The starting design is a 120-residue nanobody modelled against methylenetetrahydrofolate reductase, an enzyme of folate metabolism. All structures and binding outcomes here are computed, and none has been checked by experiment.

Target sequence: MLPTRLEIIPTQGVIPAVLAKVPTSTTLTVTCLPHHGVERTMETAVALAGHGFTVVPHLAARAIGSREQLARLIRSAAGAGIAEIFAIGGDTAVPAGPYSSSESLMREIVELSGRTIKLGVAGYPEGHPSISRLQLMESLQAKAELADHVVTQMCFSVPTIAEYIAGLRSEGVLLPVWAGVAGSAPRTKLVFLATKIGVGSSLRFITGKGALGRQLLSGSRYQPGALIRDLTSLPKPPDGIHLYTFNALDAVDSRP

Starting nanobody: QVQLQESGGGLVQPGGSLRLSCAASGFTLRDSMMNWVRQAPEKGLEWVSAIISSLNLTYYKDSVKGRFTVSRDNAKNTLYLQMNSLKPEDAAQYYCAKDEVLGNVLTEYRGQGTQVTVSS

Co-folded model of the target and the binder:
Amino acid sequence: MLPTRLEIIPTQGVIPAVLAKVPTSTTLTVTCLPHHGVERTMETAVALAGHGFTVVPHLAARAIGSREQLARLIRSAAGAGIAEIFAIGGDTAVPAGPYSSSESLMREIVELSGRTIKLGVAGYPEGHPSISRLQLMESLQAKAELADHVVTQMCFSVPTIAEYIAGLRSEGVLLPVWAGVAGSAPRTKLVFLATKIGVGSSLRFITGKGALGRQLLSGSRYQPGALIRDLTSLPKPPDGIHLYTFNALDAVDSRP
Amino acid sequence: QVQLQESGGGLVQPGGSLRLSCAASGFTLRDSMMNWVRQAPEKGLEWVSAIISSLNLTYYKDSVKGRFTVSRDNAKNTLYLQMNSLKPEDAAQYYCAKDEVLGNVLTEYRGQGTQVTVSS
């Protein structure tokens, strides 16, 4: 089985839910939402680390208001034993402070932490709705010396994930790759999500081969098991699974 | 800020009809996935229907197909649920809900609800 990390959303009630349902040996990542902000993300991450979890907070560059705030966040992470951060650019049109890209954020984290914090970066097997494929590769190459691994955007296509990994290798990017996989969710919600994040071309793998979304069984839930099994069976599998749980923690198999 | 206000509930006899409305503000219905969910006293939240406006798709729970119709009026930024041939088991508090995508995160906003009572 591939190593698996669980992404959670720092909503009210998520910490009790994790404590009730997820073994403490599990690695968690904590998302950074625009209206919750980086402070809620770090607060949740620190609290979960205090309960014995290995925790990776997401930091969105465009949500950080100052270098002083970032330094405080890094000190909080270090004080809680947090040794890894997932660096993302963020979705807001106007940056809250000096960091407009994940690269600029990563360089500052390296400076502030003295290279003691590992960094994950995003990869996009199906591209990005607002960034060209050339720009995505150039950005990833610029970050490769700072990064410790790539976490891909969720993708529903095994061939697409495999081709993405091979493409990284052909461009000299040797970073470990964690394949982003959607967890259990209503199929209707995944159709909506996929169109918003630009992964609509792989949707036919969750809709059963009908027209996009038109033939979906109402109320049915997607389950990631078949996709994960097929990824595990690749000749050159990804290095791990990054599971987007949507806080639906009952469907998670956390055993080795 | 997202706000959802349901209305149009009430008392109706079995076989009757009601039309629920959900007035939305703080976002555009055209760009959203909207849902109707309901909660009966002896059950948890139950999904009823959804509309994904950008794909022109509607979905229904099997028990309401053919009886319920979800629709919207983009000019009024209002979601509707037309409920026909109502049964006692349809009695519930009905909520409209908005799904939001931020990055890879699905979240839900829900209104206060409107009560539907079906009795002779």
């Amino acid at each position: 089985m591939l190593p698996t990390r669980l992404e959670i959303i720092p909503t009210q009630g998520v910490i009790p839910a994790v404590l009730a349902k997820v073994p403490t040996s599990t690695t968690l990542t904590v998302t950074c939402l625009p209206h919750h902000g980086v402070e809620r993300t770090m607060e949740t991450a620190v609290a979960l680390a205090g309960h014995g979890f290995t925790v990776v907070p997401h930091l969105a560059a465009r949500a950080i208001g100052s270098r002083e705030q970032l330094a405080r966040l890094i000190r909080s992470a270090a004080g809680a034993g947090i040794a890894e951060i997932f660096a993302i650019g963020g979705d807001t049109a106007v940056p809250a402070g000096p960091y407009s890209s994940s690269e600029s954020l990563m360089r500052e984290i390296v400076e502030l932490s003295g290279r003691t914090i590992k960094l994950g970066v995003a990869g996009y097997p199906e591209g990005h709705p607002s960034i060209s494929r050339l720009q995505l590769m150039e950005s990833l190459q610029a970050k490769a010396e700072l990064a410790d691994h790539v976490v891909t955007q969720m993708c529903f296509s095994v061939p697409t994930i495999a081709e993405y990994i091979a493409g990284l290798r052909s461009e000299g990017v040797l970073l470990p790759v964690w394949a982003g996989v959607a967890g259990s969710a209503p199929r209707t919600k995944l159709v909506f999500l996929a169109t918003k994040i630009g992964v609509g071309s792989s949707l036919r793998f969750i809709t059963g081969k009908g027209a996009l979304g038109r033939q979906l069984l109402s109320g049915s839930r997607y389950q990631p098991g078949a996709l994960i099994r097929d990824l595990t069976s690749l000749p050159k599998p990804p290095d791990g699974i990054h599971l987007y749980t949507f806080n639906a923690l009952d469907a998670v198999d956390s055993r080795p | 800020q997202v706000q959802l206000q349901e209305s149009g509930g009430g008392l109706v006899q079995p076989g009757g009809s009601l039309r629920l409305s959900c007035a939305a503000s703080g976002f555009t219905l055209r760009d959203s996935m909207m849902n109707w969910v309901r909660q009966a006293p002896e059950k948890g939240l139950e999904w009823v229907s959804a509309i994904i406006s950008s794909l022109n798709l509607t979905y229904y729970k099997d028990s309401v197909k053919g009886r319920f119709t979800v629709s919207r009026d983009n000019a009024k930024n209002t979601l509707y649920l037309q409920m026909n041939s109502l049964k006692p088991e349809d009695a519930a508090q009905y909520y409209c809900a908005k799904d939001e995508v931020l990055g890879n995160v699905l979240t839900e906003y829900r209104g206060q609800g409107t009560q539907v009572t079906v009795s002779s």

Residues are numbered sequentially along each chain, without an antibody numbering scheme. The nanobody sits across a target helix running from Thr188 to Ile197, touching it with Met33 of CDR1, Ile52, Leu55 and Tyr59 of CDR2, and much of CDR3. In that last loop, Asp99 and Glu108 form salt bridges with target Lys189, while Asn104 reaches target Gln153, Met154 and Tyr244. Each candidate is compared with the parent sequence, meaning the best design up to that point.

## Candidate 1: Leu106

With tryptophan in place of Leu106, the nanobody is a stronger predicted binder than the parent sequence. Leucine lies against target Lys189, Leu193 and Phe246, and tryptophan keeps these neighbours while also reaching Ala185. Its broad ring probably covers this mostly nonpolar patch more fully. The edit is carried forward.

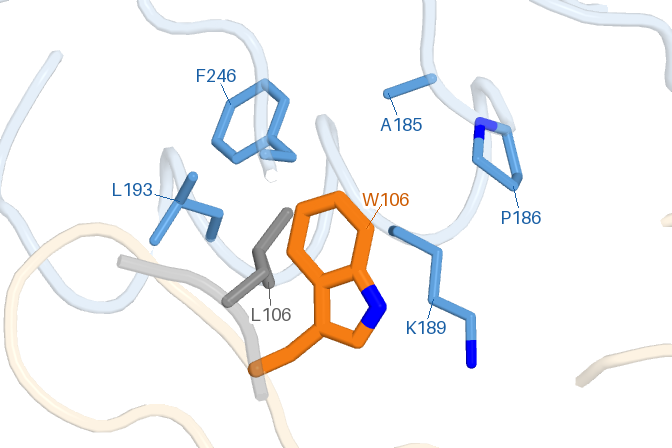
Tryptophan (orange) in place of Leu106 (gray), with target Ala185, Pro186, Lys189, Leu193 and Phe246 in blue. Only one of the repeated predictions is pictured each time, with dashes for its possible hydrogen bonds; the description keeps to bonds found in a majority of the models.

## Candidate 2: Gly103

The variant with threonine in place of Gly103 is predicted to engage the target far less strongly than the parent sequence. This CDR3 glycine only grazes target Leu33, Leu193 and Ile197. The variant cannot be placed reliably, so its contacts are unknown. A branched side chain may crowd the site or prevent a backbone turn that glycine allows. Gly103 stays.

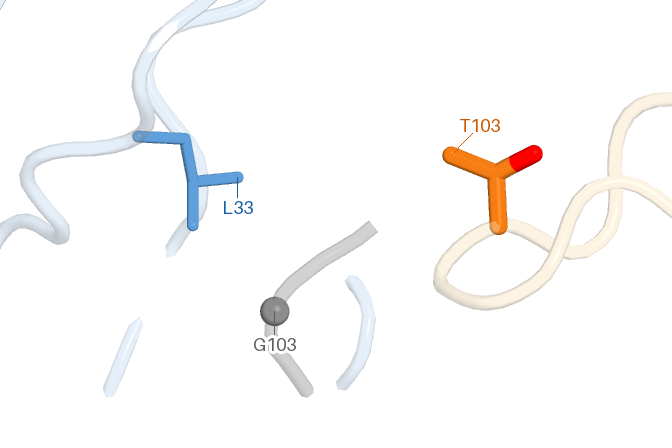
Threonine in place of Gly103, overlaid on the parent's pose beside target Leu33.

## Candidate 3: Glu108

Between the parent sequence and a variant with glycine in place of Glu108, the better predicted binder is the parent, by a wide margin. Glutamate pairs with target Lys189, whereas the variant yields no trustworthy model of the complex. Glycine both removes a charge and loosens the backbone, and either could unsettle CDR3. The edit is dropped.

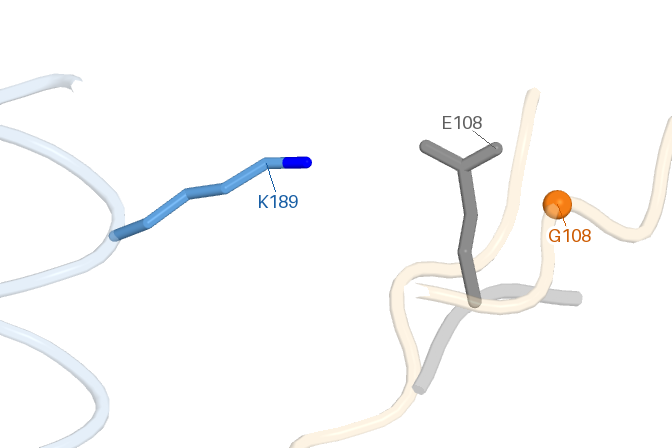
Glycine in place of Glu108, with target Lys189.

## Candidate 4: Val105

With threonine in place of Val105, predicted binding improves. Valine touches target Ile9 and Leu33, while threonine keeps only Ile9, and the neighbouring binder Trp106 gains contact with target Leu190. Threonine has a similar shape but greater polarity, and may let the loop settle differently, though the contacts offer no clear explanation. Thr105 joins the parent sequence.

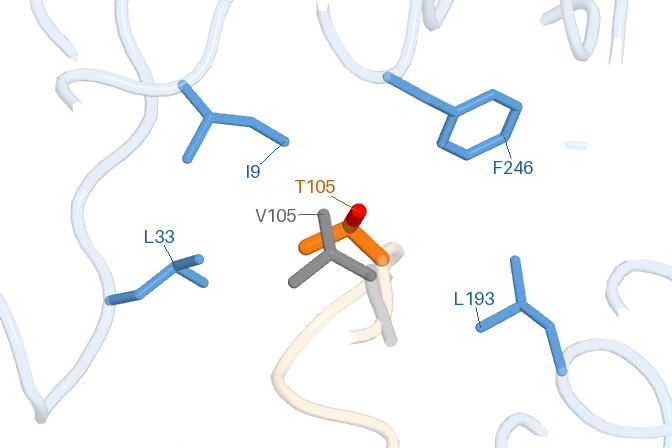
Threonine in place of Val105, with target Ile9, Leu33, Leu193 and Phe246.

## Candidate 5: Tyr59

The nanobody with asparagine in place of Tyr59 is comparable to the parent sequence in predicted binding. Both side chains rest against target Thr188 and Leu217, and asparagine adds hydrogen bonds to the backbone of Leu217 and Ser218. Elsewhere, binder Glu108 loses its salt bridge to target Lys189. Gains and losses may cancel, especially since polar groups must give up bonds to water to form new ones. The edit is not kept.

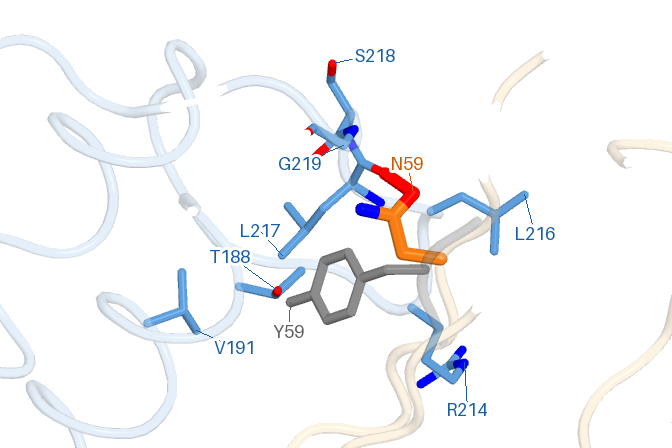
Asparagine in place of Tyr59, with target residues including Thr188, Leu217 and Ser218.

## Candidate 6: Trp106

The variant with phenylalanine in place of Trp106 is expected to engage the target about as strongly as the parent sequence. The smaller ring gives up target Leu190 but still meets Ala185, Lys189, Leu193 and Phe246, which suggests that either aromatic side chain covers the important part of the patch. The parent retains tryptophan.

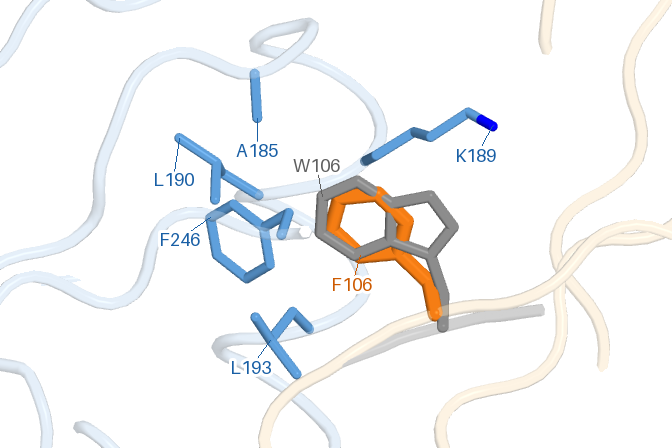
Phenylalanine in place of Trp106, with target Ala185, Lys189, Leu190, Leu193 and Phe246.

## Candidate 7: Asn104

Of the parent sequence and a variant with valine in place of Asn104, the parent is much the better binder in the prediction. Asparagine hydrogen-bonds to target Gln153 and nestles against Met154 and Tyr244. No dependable binding position emerges for the variant. Valine's side chain cannot form that bond, and its branching near the backbone may also strain the loop. Asn104 stays.

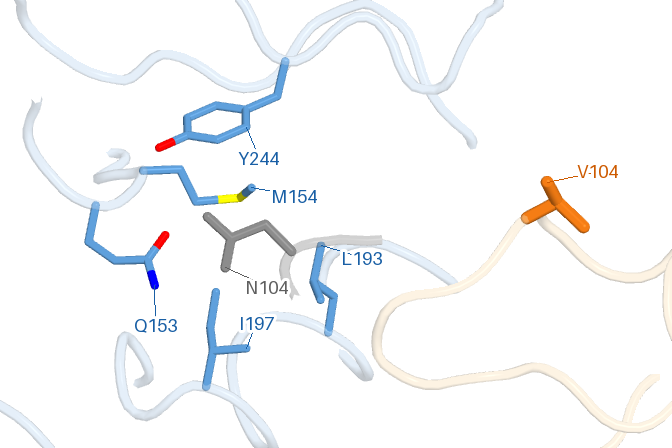
Valine in place of Asn104, overlaid on the parent's pose among target residues including Gln153, Met154 and Tyr244.

## Candidate 8: Tyr59

With alanine in place of Tyr59, modelled binding improves. Tyrosine leans on target Thr188 and Leu217, whereas alanine only brushes them and Leu216. Binder Ala50 now meets target Thr188, so removing the ring may let CDR2 sit closer. Asparagine, which brought no gain, may be too large or too polar to do the same.

The salt bridge from binder Glu108 to target Lys189 disappears again without an overall penalty, so its loss alone seems unlikely to explain candidate 3. Ala59 is carried forward.

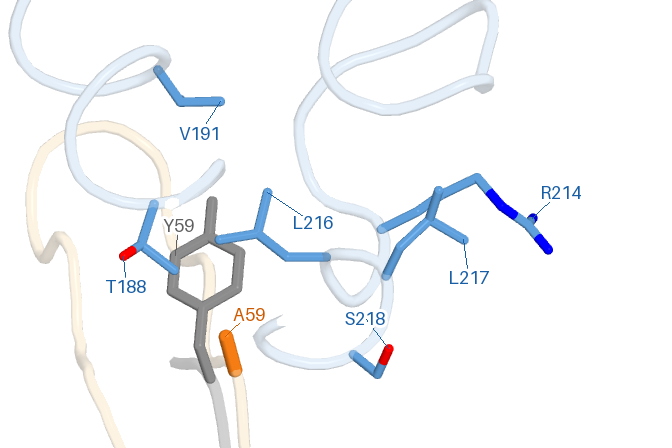
Alanine in place of Tyr59, with target residues including Thr188, Leu216 and Leu217.

## Candidate 9: Leu57

Tryptophan in place of Leu57 gives a weaker predicted binder than the parent sequence. Leucine skims target Val191, Leu212, Arg214 and Leu216, while tryptophan presses on Thr188. Binder Ala50 loses its own contact with that threonine, and binder Ile52 loses target Val191. The bulky ring appears to displace its CDR2 neighbours, at a cost that new contacts from binder Trp47, Asp99 and Thr105 do not repay. Leu57 stays.

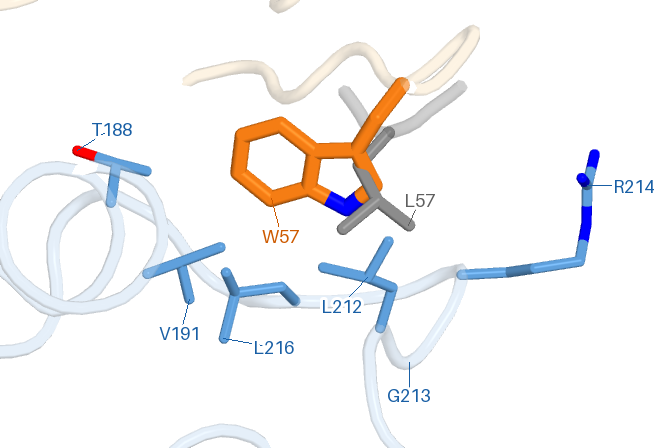
Tryptophan in place of Leu57, with target residues including Thr188, Val191 and Arg214.

## Candidate 10: Asn104

The variant with phenylalanine in place of Asn104 is computed to engage the target less strongly than the parent sequence. The ring touches target Gln153, Met154 and Tyr244 and extends to Ile197, but asparagine's hydrogen bond to Gln153 is gone. Extra nonpolar contact seems a poor exchange for that bond, and the edit is dropped.

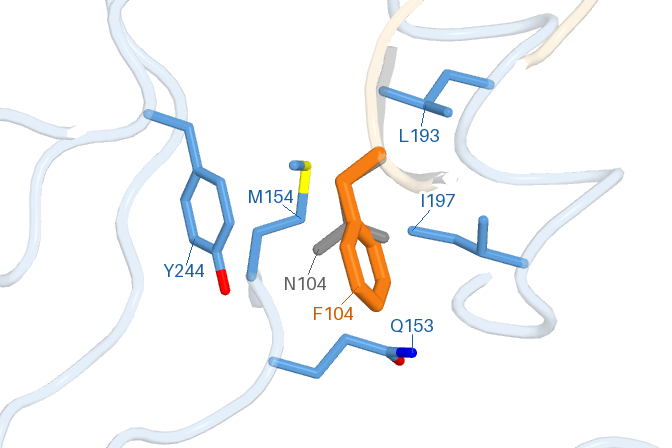
Phenylalanine in place of Asn104, with target Gln153, Met154, Leu193, Ile197 and Tyr244.

## Candidate 11: Trp106

Between the parent sequence and a variant with leucine in place of Trp106, the better predicted binder is the parent. Restoring the starting residue keeps target Lys189 and picks up Phe192, but gives up Ala185, Leu193 and Phe246. Together with candidates 1 and 6, this points to a preference for an aromatic ring. Trp106 stays.

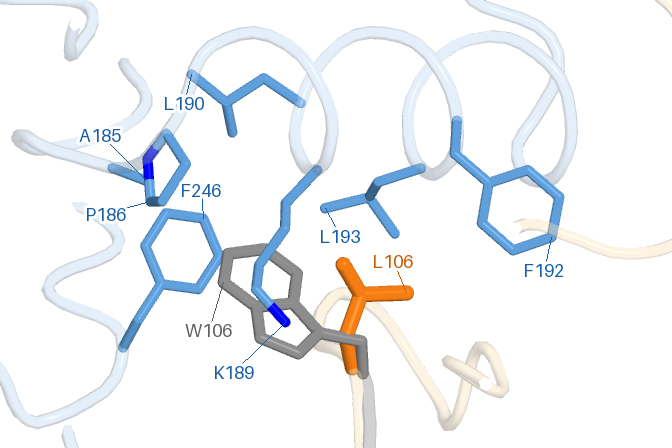
Leucine in place of Trp106, with target residues including Ala185, Lys189, Phe192, Leu193 and Phe246.

## Candidate 12: Ile52

With tryptophan in place of Ile52, predicted binding worsens. Isoleucine fits against target Val191 and Phe192, but tryptophan makes only glancing contact with Val191. The ring is probably too large to lie snugly on the helix here. Binder Thr105 gains target Phe246 and binder Glu108 regains its salt bridge, without making up the difference. The parent keeps isoleucine.

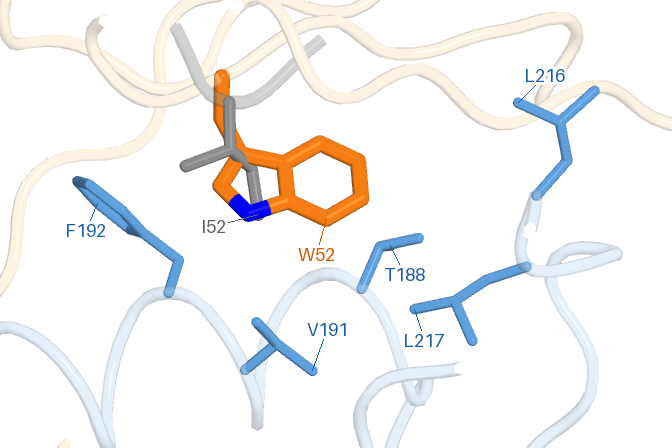
Tryptophan in place of Ile52, with target residues including Val191 and Phe192.

## Candidate 13: Asp99

Glycine in place of Asp99 makes a far weaker predicted binder than the parent sequence. Aspartate forms a salt bridge with target Lys189 and lies against Phe192, while glycine scarcely reaches Phe192. Binder Glu108 pairs with the lysine instead, and binder Asn56 meets target Arg214, yet these do not compensate. Aspartate likely matters for where it places its charge, and perhaps for the shape of CDR3. The edit is dropped.

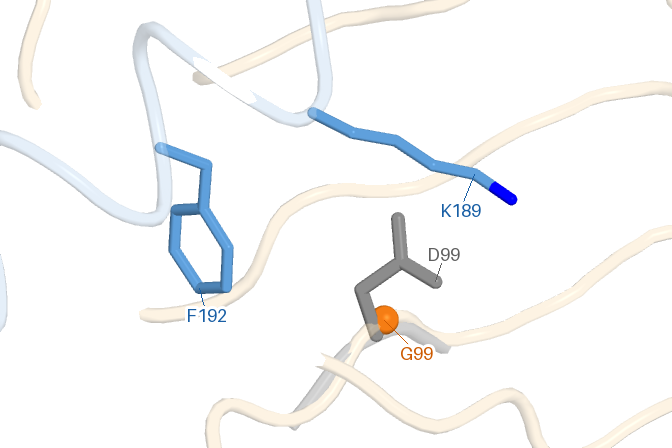
Glycine in place of Asp99, with target Lys189 and Phe192.

## Candidate 14: Asn104

The variant with glutamine in place of Asn104 is predicted to engage the target less strongly than the parent sequence. Glutamine hydrogen-bonds to target Tyr244 and the backbone of Met154, and still touches Gln153 but no longer bonds to it. The extra methylene apparently moves the amide into a less useful position. Asn104 stays.

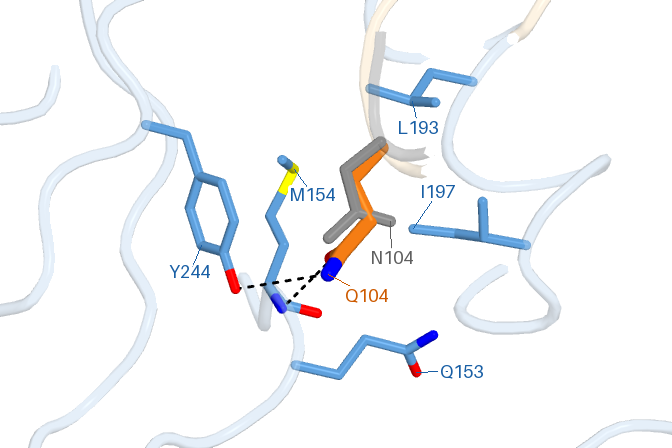
Glutamine in place of Asn104, with target Gln153, Met154, Leu193, Ile197 and Tyr244.

## What the predictions favor

The best design of the series is candidate 8, which combines Ala59, Thr105 and Trp106. It is predicted to bind far better than the starting design, and its interface is modelled with confidence.

Final nanobody: QVQLQESGGGLVQPGGSLRLSCAASGFTLRDSMMNWVRQAPEKGLEWVSAIISSLNLTAYKDSVKGRFTVSRDNAKNTLYLQMNSLKPEDAAQYYCAKDEVLGNTWTEYRGQGTQVTVSS

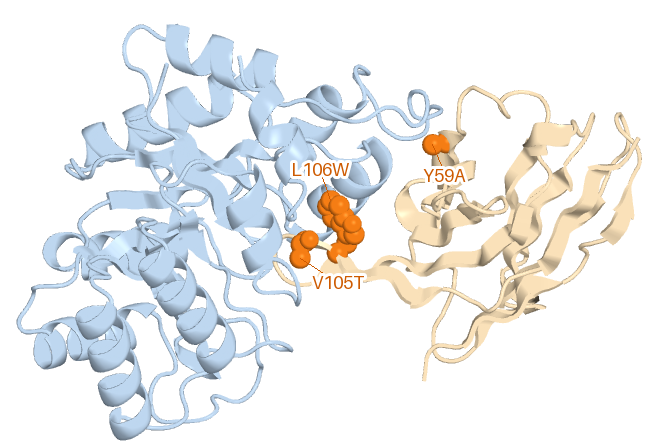
The final complex, with the target pale blue, the nanobody pale orange and the side chains that differ from the start as orange spheres.

The predictions favor a binder that covers the target helix with well-fitted, largely nonpolar side chains. That means an aromatic ring at binder position 106 against target Ala185, Lys189, Leu193 and Phe246, and a compact isoleucine at binder position 52 against target Val191 and Phe192. Binder Met33, Leu55 and Val101 also line the helix, though no candidate varies them.

The favored polar anchors are binder Asp99, paired with target Lys189, and binder Asn104, hydrogen-bonded to target Gln153. Elsewhere in the binder, alanine is preferred at 59 and threonine over valine at 105. The edits to avoid are tryptophan at 52 or 57, threonine at 103, glycine at 99 or 108, and valine, phenylalanine or even the closely related glutamine at 104.